# Fitting a minibinder to a bacterial ferritin

The target was ferritin from a Bacteroidales bacterium.

Target sequence: MLTKKVEEFCNRQIEREGYSSNLYLAMASWAETKGMEGIAAWLYAQADEEKEHMLKFIKWINERGGTAIIPEFKKPPVEYEGVPELFAEVLKHEQYISASINEVLEVAIAEKDHATTNWIQWFVDEQVEEESSAQQIIDKLNLAGANAIYLLDRDIMKLRGDD

Starting binder sequence: GDDDDDDDDDEKELEKIKELFDSILEHFKEKFPDEPELYEELKKYFEDALENNPDDPDKLFDEMMKSMDKVLKKLKEENQ

Folding the sequences together gives this model.
């Protein structure tokens, strides 16, 4: 069963993963207004994945005898200067989530919660891939400059891989 | 050709990709001025891609993307 501290940190992740979903949804909507169908599709897919991450935390808390609490979510930004700035924000956000996942892991270890320690490893692995995906996109933008938006929009769904 | 609008669209797309080659190379030179050898490699990769795919814009585009990935990998190795 969850300790109070592990339950608290897992509940905090409901907010953080749920906000991630709304953030990527807002970014996808912005990309559509710019006619960037491929980039929008990538961001819609990210929004769906973050929703699944939120649901995984909800289910874990409830399965382990805690109470999952669905919080109020902050409004994401509605405007972006451009695609490079948008993906810089994606990377920054994924780094924030990675730090959050590591905090859950550290609390689970400190509380000797072996079930949560094992369960959270899926997220640790996922975050490595999320940061790598964002960085690859940023690297292409840096290499190709403004022309990379056309290239990226045409090819970005190939970068998602299997997971 | 008088019977295939695809050939005309391919020619327009090929020209756009060639313009992208030049624009990307100019940007690389400005962004990475200390990497003249990687600049020449990227330029050679683009030239080879065009030579190998003179009439196929989809294949030319794919080779362009692969060329950029090769250079990015080398940039990461030099910074590691």
């Amino acid at each position: 069963m969850l300790t109070k501290k592990v339950e608290e940190f897992c509940n905090r992740q409901i907010e953080r993963e749920g906000y991630s979903s709304n953030l990527y949804l807002a970014m996808a909507s912005w990309a559509e207004t710019k006619g960037m169908e491929g980039i929008a599709a990538w961001l819609y897919a990210q929004a769906d994945e973050e929703k699944e991450h939120m649901l995984k935390f909800i289910k874990w808390i409830n399965e382990r005898g805690g109470t999952a609490i669905i919080p109020e979510f902050k409004k994401p930004p509605v405007e972006y200067e451009g695609v490079p700035e948008l993906f810089a924000e994606v990377l920054k956000h994924e780094q924030y989530i990675s730090a959050s996942i590591n905090e859950v892991l550290e609390v689970a270890i400190a509380e000797k919660d072996h079930a949560t320690t094992n369960w959270i490893q899926w997220f640790v692995d996922e975050q490595v891939e999320e940061e790598s995906s964002a960085q690859q996109i940023i690297d292409k933008l840096n290499l190709a400059g403004a022309n990379a938006i056309y290239l990226l929009d045409r090819d970005i769904m190939k970068l998602r891989g299997d997971d | 050709g008088d019977d295939d609008d695809d050939d005309d669209d391919d020619e327009k797309e090929l020209e756009k990709i060639k313009e992208l080659f030049d624009s990307i190379l100019e940007h690389f030179k400005e962004k990475f001025p200390d990497e003249p050898e990687l600049y020449e490699e990227l330029k050679k990769y683009f030239e080879d891609a065009l030579e190998n795919n003179p009439d196929d814009p989809d294949k030319l585009f794919d080779e362009m993307m692969k060329s950029m990935d090769k250079v990015l990998k080398k940039l990461k190795e030099e910074n590691q």

All the structures and binding outcomes here were computed, and none was measured.

## Around target D155 and G145

We begin with D62G, in helix 3 of the binder. The aspartate formed a salt bridge with target K158 but sat near the like charge of target D155. Predicted binding was essentially unchanged, so the starting design remained our template, the best design so far. The glycine backbone hydrogen-bonded to D155, and losing an attraction along with a repulsion may have evened things out.

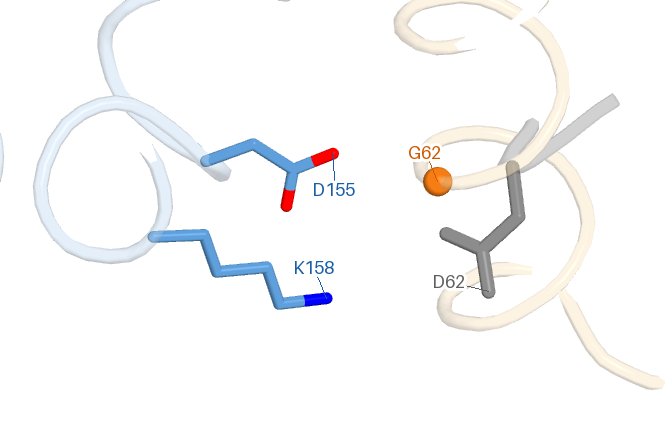
D62G beside target D155 and K158, with the old side chain gray, the new residue orange and target residues blue. Throughout, dashed lines are the polar contacts of just the one model drawn; some don't hold up in repeat predictions, and the text doesn't count them.

The next variant paired I24L with K31R in helix 1. I24 rested against target A144, while K31 only grazed target N142. The prediction put this pair about level with the template, and it was not kept. Leucine still met A144, suggesting that either hydrophobic side chain could serve, and arginine found no lasting partner.

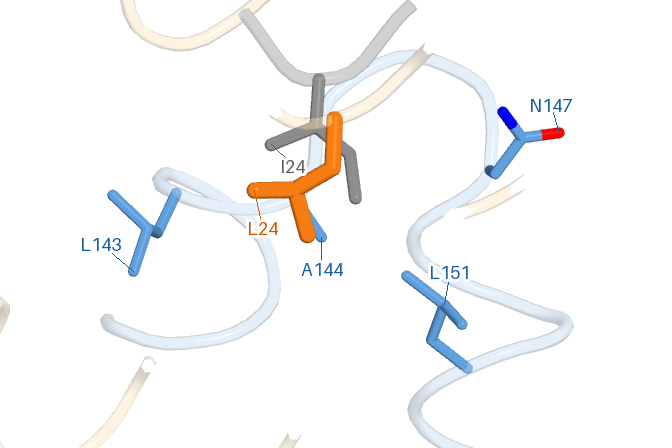
I24L with target L143, A144, N147 and L151.

Now consider H27N. This helix 1 histidine hydrogen-bonded to the backbone of target N142 and G145 and lay against L143, A144 and G145. The variant was predicted to bind more tightly and became the template. Asparagine bonded to the backbone of N142 and L143 while still touching G145. Binder K31 also gained a hydrogen bond to the N142 backbone, and binder I24 reached target L151. A target helix ends here, and a compact amide probably suited the carbonyl groups that such ends leave exposed.

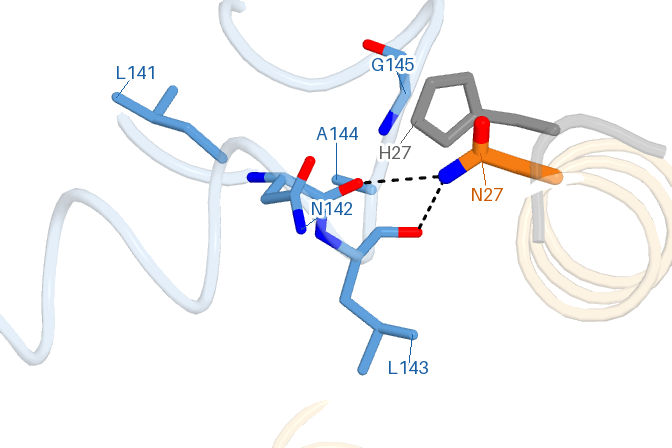
H27N beside target L141 through G145.

I17T, N27P and K31D came together in helix 1. I17 had no regular partner, N27 held the target backbone as we just saw, and K31 hydrogen-bonded to target N142. Predicted binding was greatly reduced, and the template stayed. The binder could not be placed reliably, so we have only chemistry to go on. Proline lacks asparagine's side-chain amide and tends to disrupt helices, making it a likely culprit, though it was not tested alone.

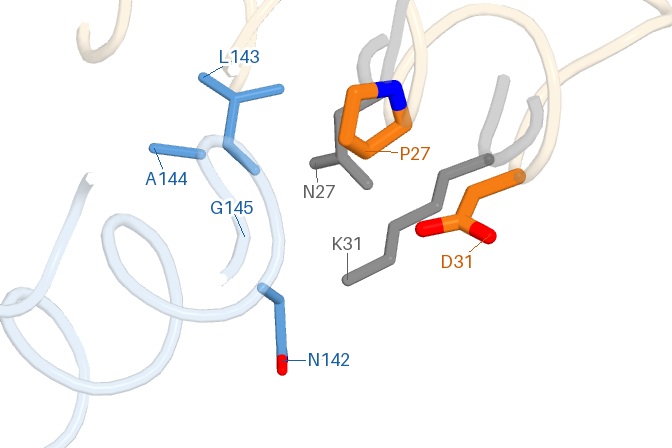
N27P and K31D with target N142 through G145.

## Along the target helices at L143 and L151

L72E changed a helix 3 leucine that nestled against target D139, K140 and L143. It came out far behind in the prediction and was dropped. Glutamate made a salt bridge with K140, but it lost L143 and brought a negative charge close to D139. The new ion pair apparently could not pay for that repulsion and the missing hydrophobic contact.

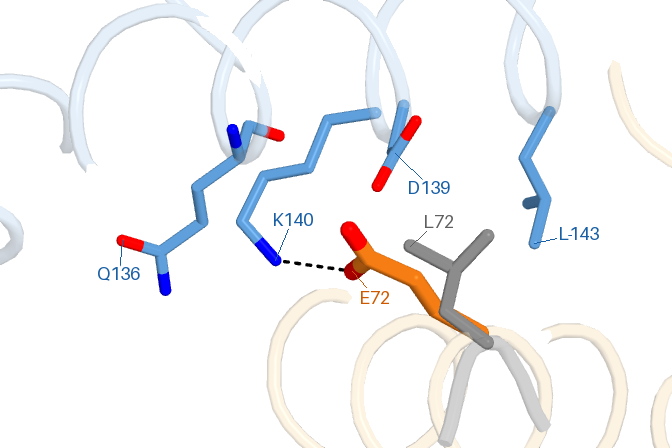
L72E with target Q136, D139, K140 and L143.

Next came L20A and S23I in helix 1, with D69S in helix 3. L20 had touched target N147 and Y150, S23 had hydrogen-bonded to N147, and D69 had formed a salt bridge with target K140. The predicted effect was strongly negative, leaving the template in place. No dependable model of the complex emerged. Giving up packing and polar contacts on both helices may have been too much, but we cannot divide the blame.

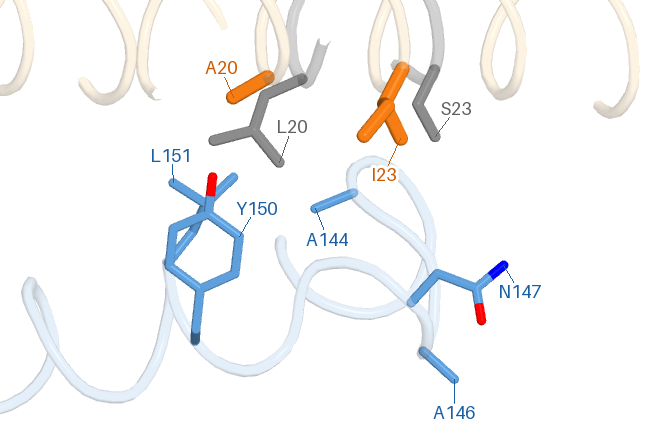
L20A and S23I near target A144, N147, Y150 and L151.

F61M and K76V both lay in helix 3, where F61 leaned on target L151 and R154 and K76 brushed target D139. This variant was predicted to bind more weakly and was set aside. Methionine retained the ring's partners and added target Y150, while valine made no stable contact. Elsewhere, binder I24 lost L151 and binder K31 lost its bond to the target N142 backbone, so the cost may have been partly indirect.

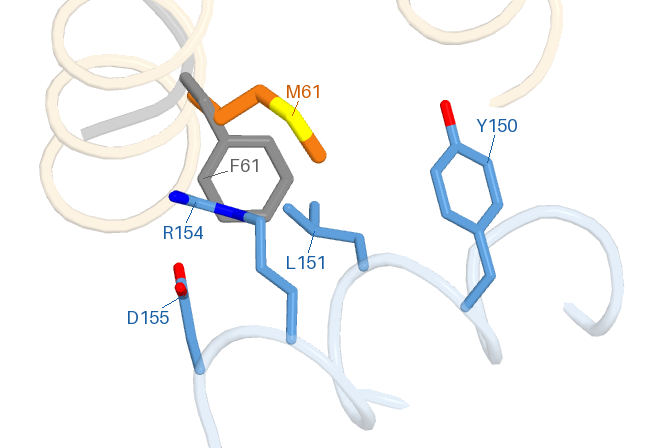
F61M with target Y150, L151, R154 and D155.

Another variant combined N27H, F32Y and D58E. N27 bonded to the backbone of target N142 and L143, the binder's loop residue F32 skimmed the same residues, and D58 in helix 3 paired with target R154. Together they were predicted to destabilize the complex, and none was kept. Y32 and E58 behaved much like their predecessors, whereas histidine again bonded to target G145 in place of L143. Given the earlier H27N result, the reversal was the likeliest cause.

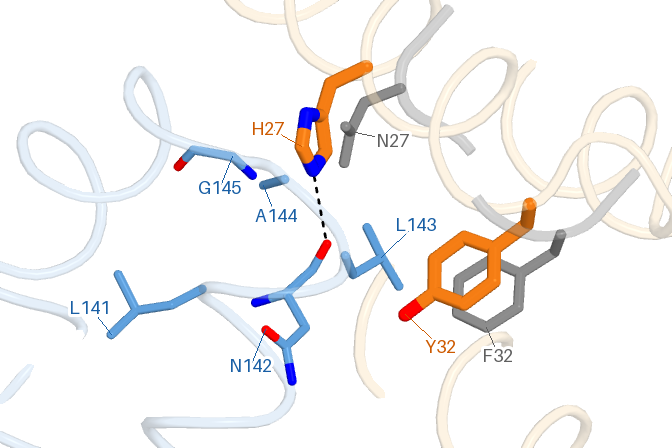
N27H and F32Y beside target L141 through G145.

What about M68I? This helix 3 methionine spanned target L143, A144 and L151. The predicted effect was about neutral, and the template kept methionine. The shorter isoleucine reached only L143, which suggests that the other contacts added little in this setting.

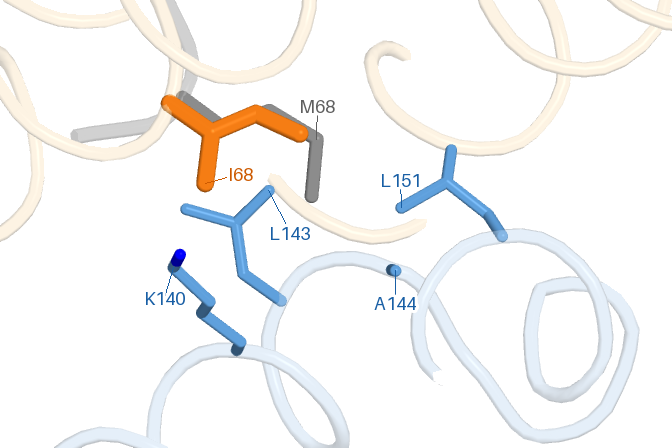
M68I with target K140, L143, A144 and L151.

## The turn at target Y150

L20E was then paired with F61A. In helix 1, L20 lay against target N147 and Y150, and in helix 3, F61 covered target L151 and R154. Predicted binding was improved, and both replacements entered the template.

Glutamate hydrogen-bonded to the backbone of target I149, Y150 and L151 and pressed against A148, Y150 and L151. A target helix begins here, so the carboxylate probably capped its free backbone NH groups. Alanine made only glancing contacts, while binder I17 gained Y150 and binder I24 gained A148. Removing the ring may have let the binder settle differently, but neither replacement was tested alone.

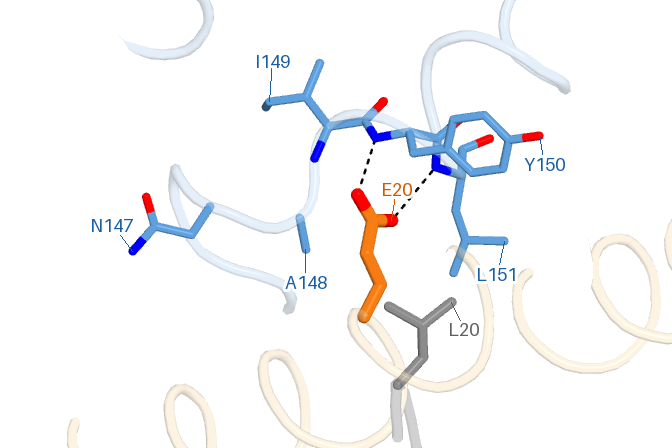
L20E beside target N147 through L151.

K16I, E20A and V71I followed. K16 in helix 1 touched target Y150, E20 held the backbone around it, and V71 in helix 3 met target L143. The variant came out behind in the prediction and was discarded. Each isoleucine preserved the existing contact, but alanine lost the hydrogen bonds and scarcely reached target L151. That points to the missing glutamate as the probable cause.

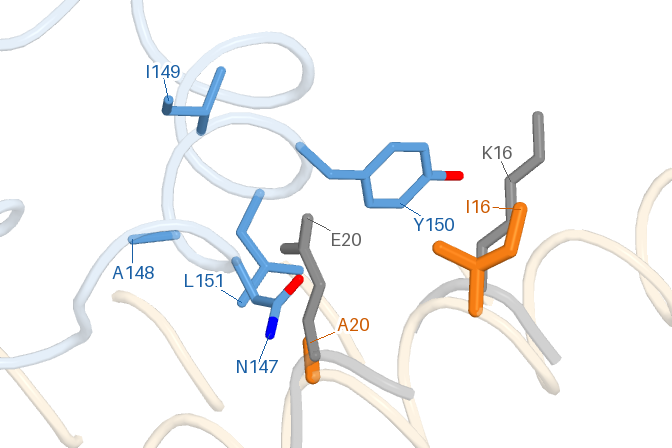
E20A and K16I with target N147 through L151.

Now take K12R, E13K and K16I, all in helix 1. K12 had no consistent partner, E13 formed a salt bridge with target R154, and K16 rested on target Y150. This combination came out ahead in the prediction and became the template. R12 remained unengaged, K13 just brushed Y150, and I16 lay against that ring. R154 now formed a salt bridge with binder D62 and touched binder A61. That change of partners may have helped, as may a more hydrophobic neighbour for Y150, though no single replacement can claim the gain.

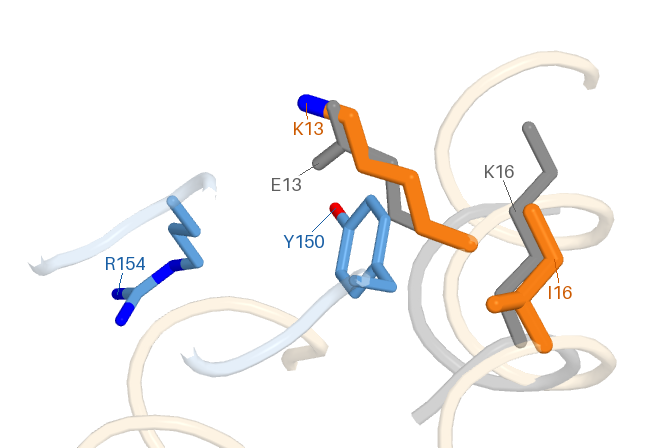
E13K and K16I with target Y150 and R154.

The next set was E20M, I24V and F32L. E20 bonded to the backbone of target I149 through L151, I24 touched target A144 and A148, and F32 grazed target N142 and L143. The variant was predicted to bind far more weakly and was not retained. Methionine touched Y150 without the hydrogen bonds, valine met L143 and A144, and leucine had no lasting contact. Binder I16 and I17 both lost Y150. As with alanine at position 20, losing the helix cap was a plausible explanation, although the accompanying replacements may have contributed.

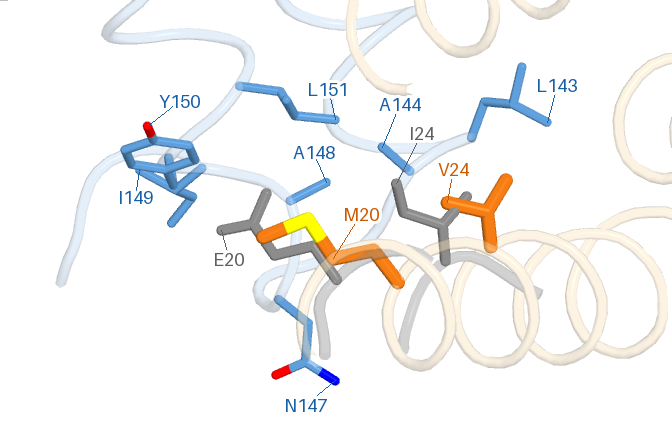
E20M and I24V with target L143, A144 and N147 through L151.

## The binder's outer surface and the contacts at target D139 and R154

E19K in helix 1 came with E41L and E47N in helix 2. None of these glutamates had engaged the target consistently. Predicted binding stayed about the same, and so the template was unaltered. The new residues were equally uninvolved, suggesting that negative charge at these sites mattered little to the interface.

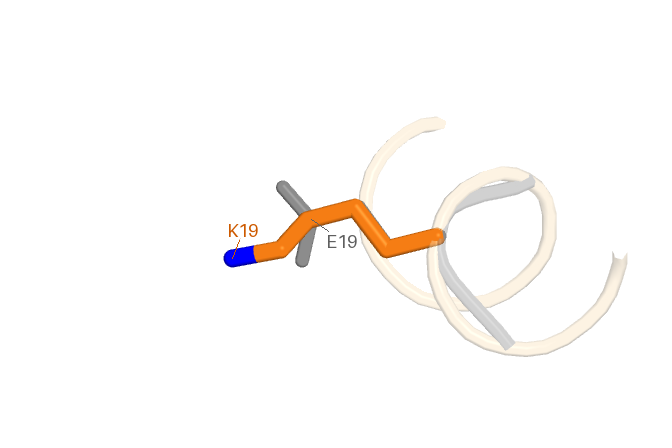
E19K, with no target residue near enough to be drawn.

With L72F we return to the helix 3 leucine against target D139, K140 and L143. The predicted effect was negative, and leucine stayed. Phenylalanine kept only D139, and neighbouring binder V71 lost L143 too. Both glutamate and phenylalanine had now given up L143, so this site seemed to need leucine's shape as well as its hydrophobic character.

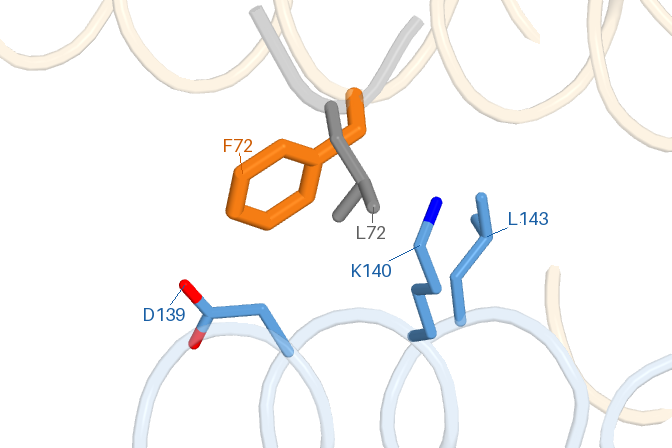
L72F with target D139, K140 and L143.

I17L, F28L and D62T were tried together. In helix 1, I17 touched target Y150 and F28 touched target L143, while D62 formed salt bridges with target R154 and K158, close to D155. Predicted binding was reduced, and the template held. Both leucines preserved their contacts, with L17 adding target L151, but threonine offered only a hydrogen bond to R154. The lost salt bridges were a reasonable suspect, though altered packing could also have mattered.

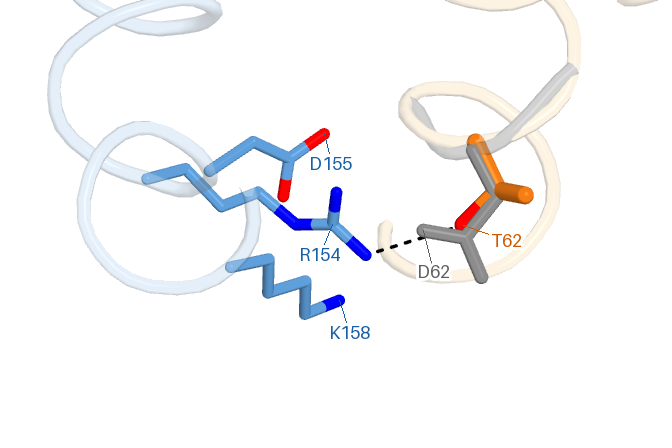
D62T with target R154, D155 and K158.

D4G replaced an aspartate near the binder's N terminus that had no steady partner on the target. It came out roughly even in the prediction and was not adopted. Glycine found no partner either, presumably because this end of helix 1 lay outside the interface.

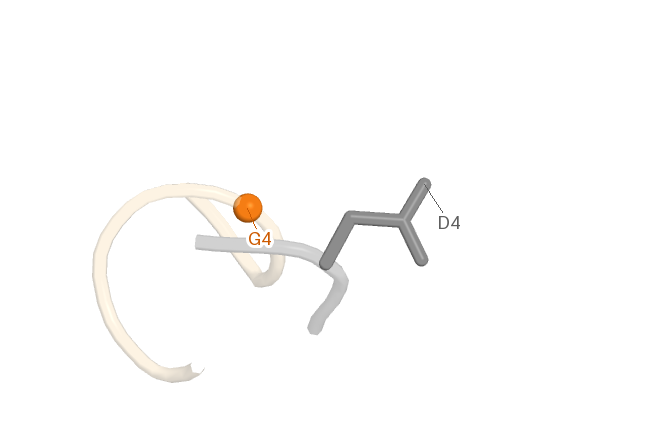
D4G, with no target residue within drawing range.

D62Y changed only the aspartate that bridged target R154 and K158 beside D155. It was predicted to destabilize the complex and was rejected. Tyrosine merely skimmed D155 and K158, and R154 now lay near the like charge of binder K13. Recall that glycine had been tolerated here, before D62 paired with R154. The aspartate may have grown more valuable with that pairing, or tyrosine's bulk may have carried a cost of its own.

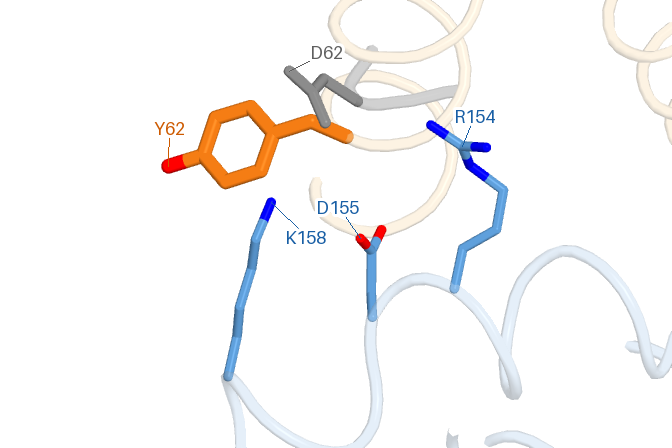
D62Y with target R154, D155 and K158.

## The interface as a whole

The best design carried K12R, E13K, K16I, L20E, H27N and F61A. It was predicted to bind far more tightly than the starting design, and its interface was modelled with confidence.

Final binder sequence: GDDDDDDDDDERKLEIIKEEFDSILENFKEKFPDEPELYEELKKYFEDALENNPDDPDKLADEMMKSMDKVLKKLKEENQ

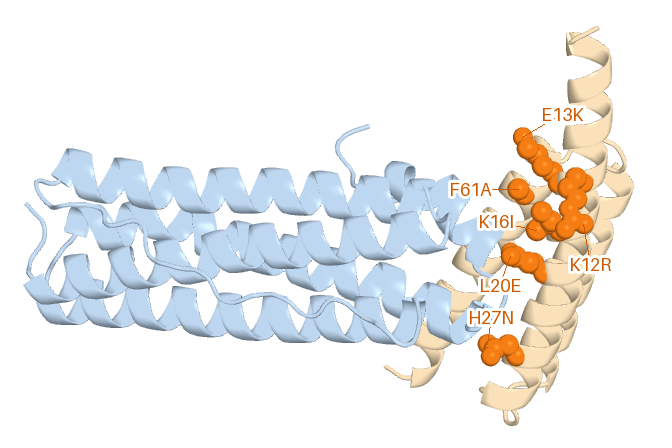
The final complex, with the target pale blue, the binder pale orange and side chains that differ from the start shown as orange spheres.

So what did this target want from a binder? The predictions favored polar side chains that met exposed backbone at its helix ends: asparagine at binder position 27 for target N142 and L143, and glutamate at position 20 for target I149 through L151. The asparagine was tested alone, while the case for glutamate rested on several combined variants.

Around those anchors, they favored a fitted hydrophobic surface. Binder I16 and I17 met target Y150, and binder I24 met target A144 and A148. Binder F28, M68, V71 and L72 surrounded target L143, while binder M64 and M65 covered target L151. Alanine sufficed at position 61 alongside E20. Complementary charges completed the interface, with binder D58 and D62 facing target R154, D62 also facing target K158, binder D69 facing target K140, and binder K76 facing target D139.

The predictions argued against histidine or proline at 27, alanine or methionine at 20, glutamate or phenylalanine at 72, and giving up the aspartate at 62 once it paired with R154. Replacements confined to positions outside the interface made little predicted difference.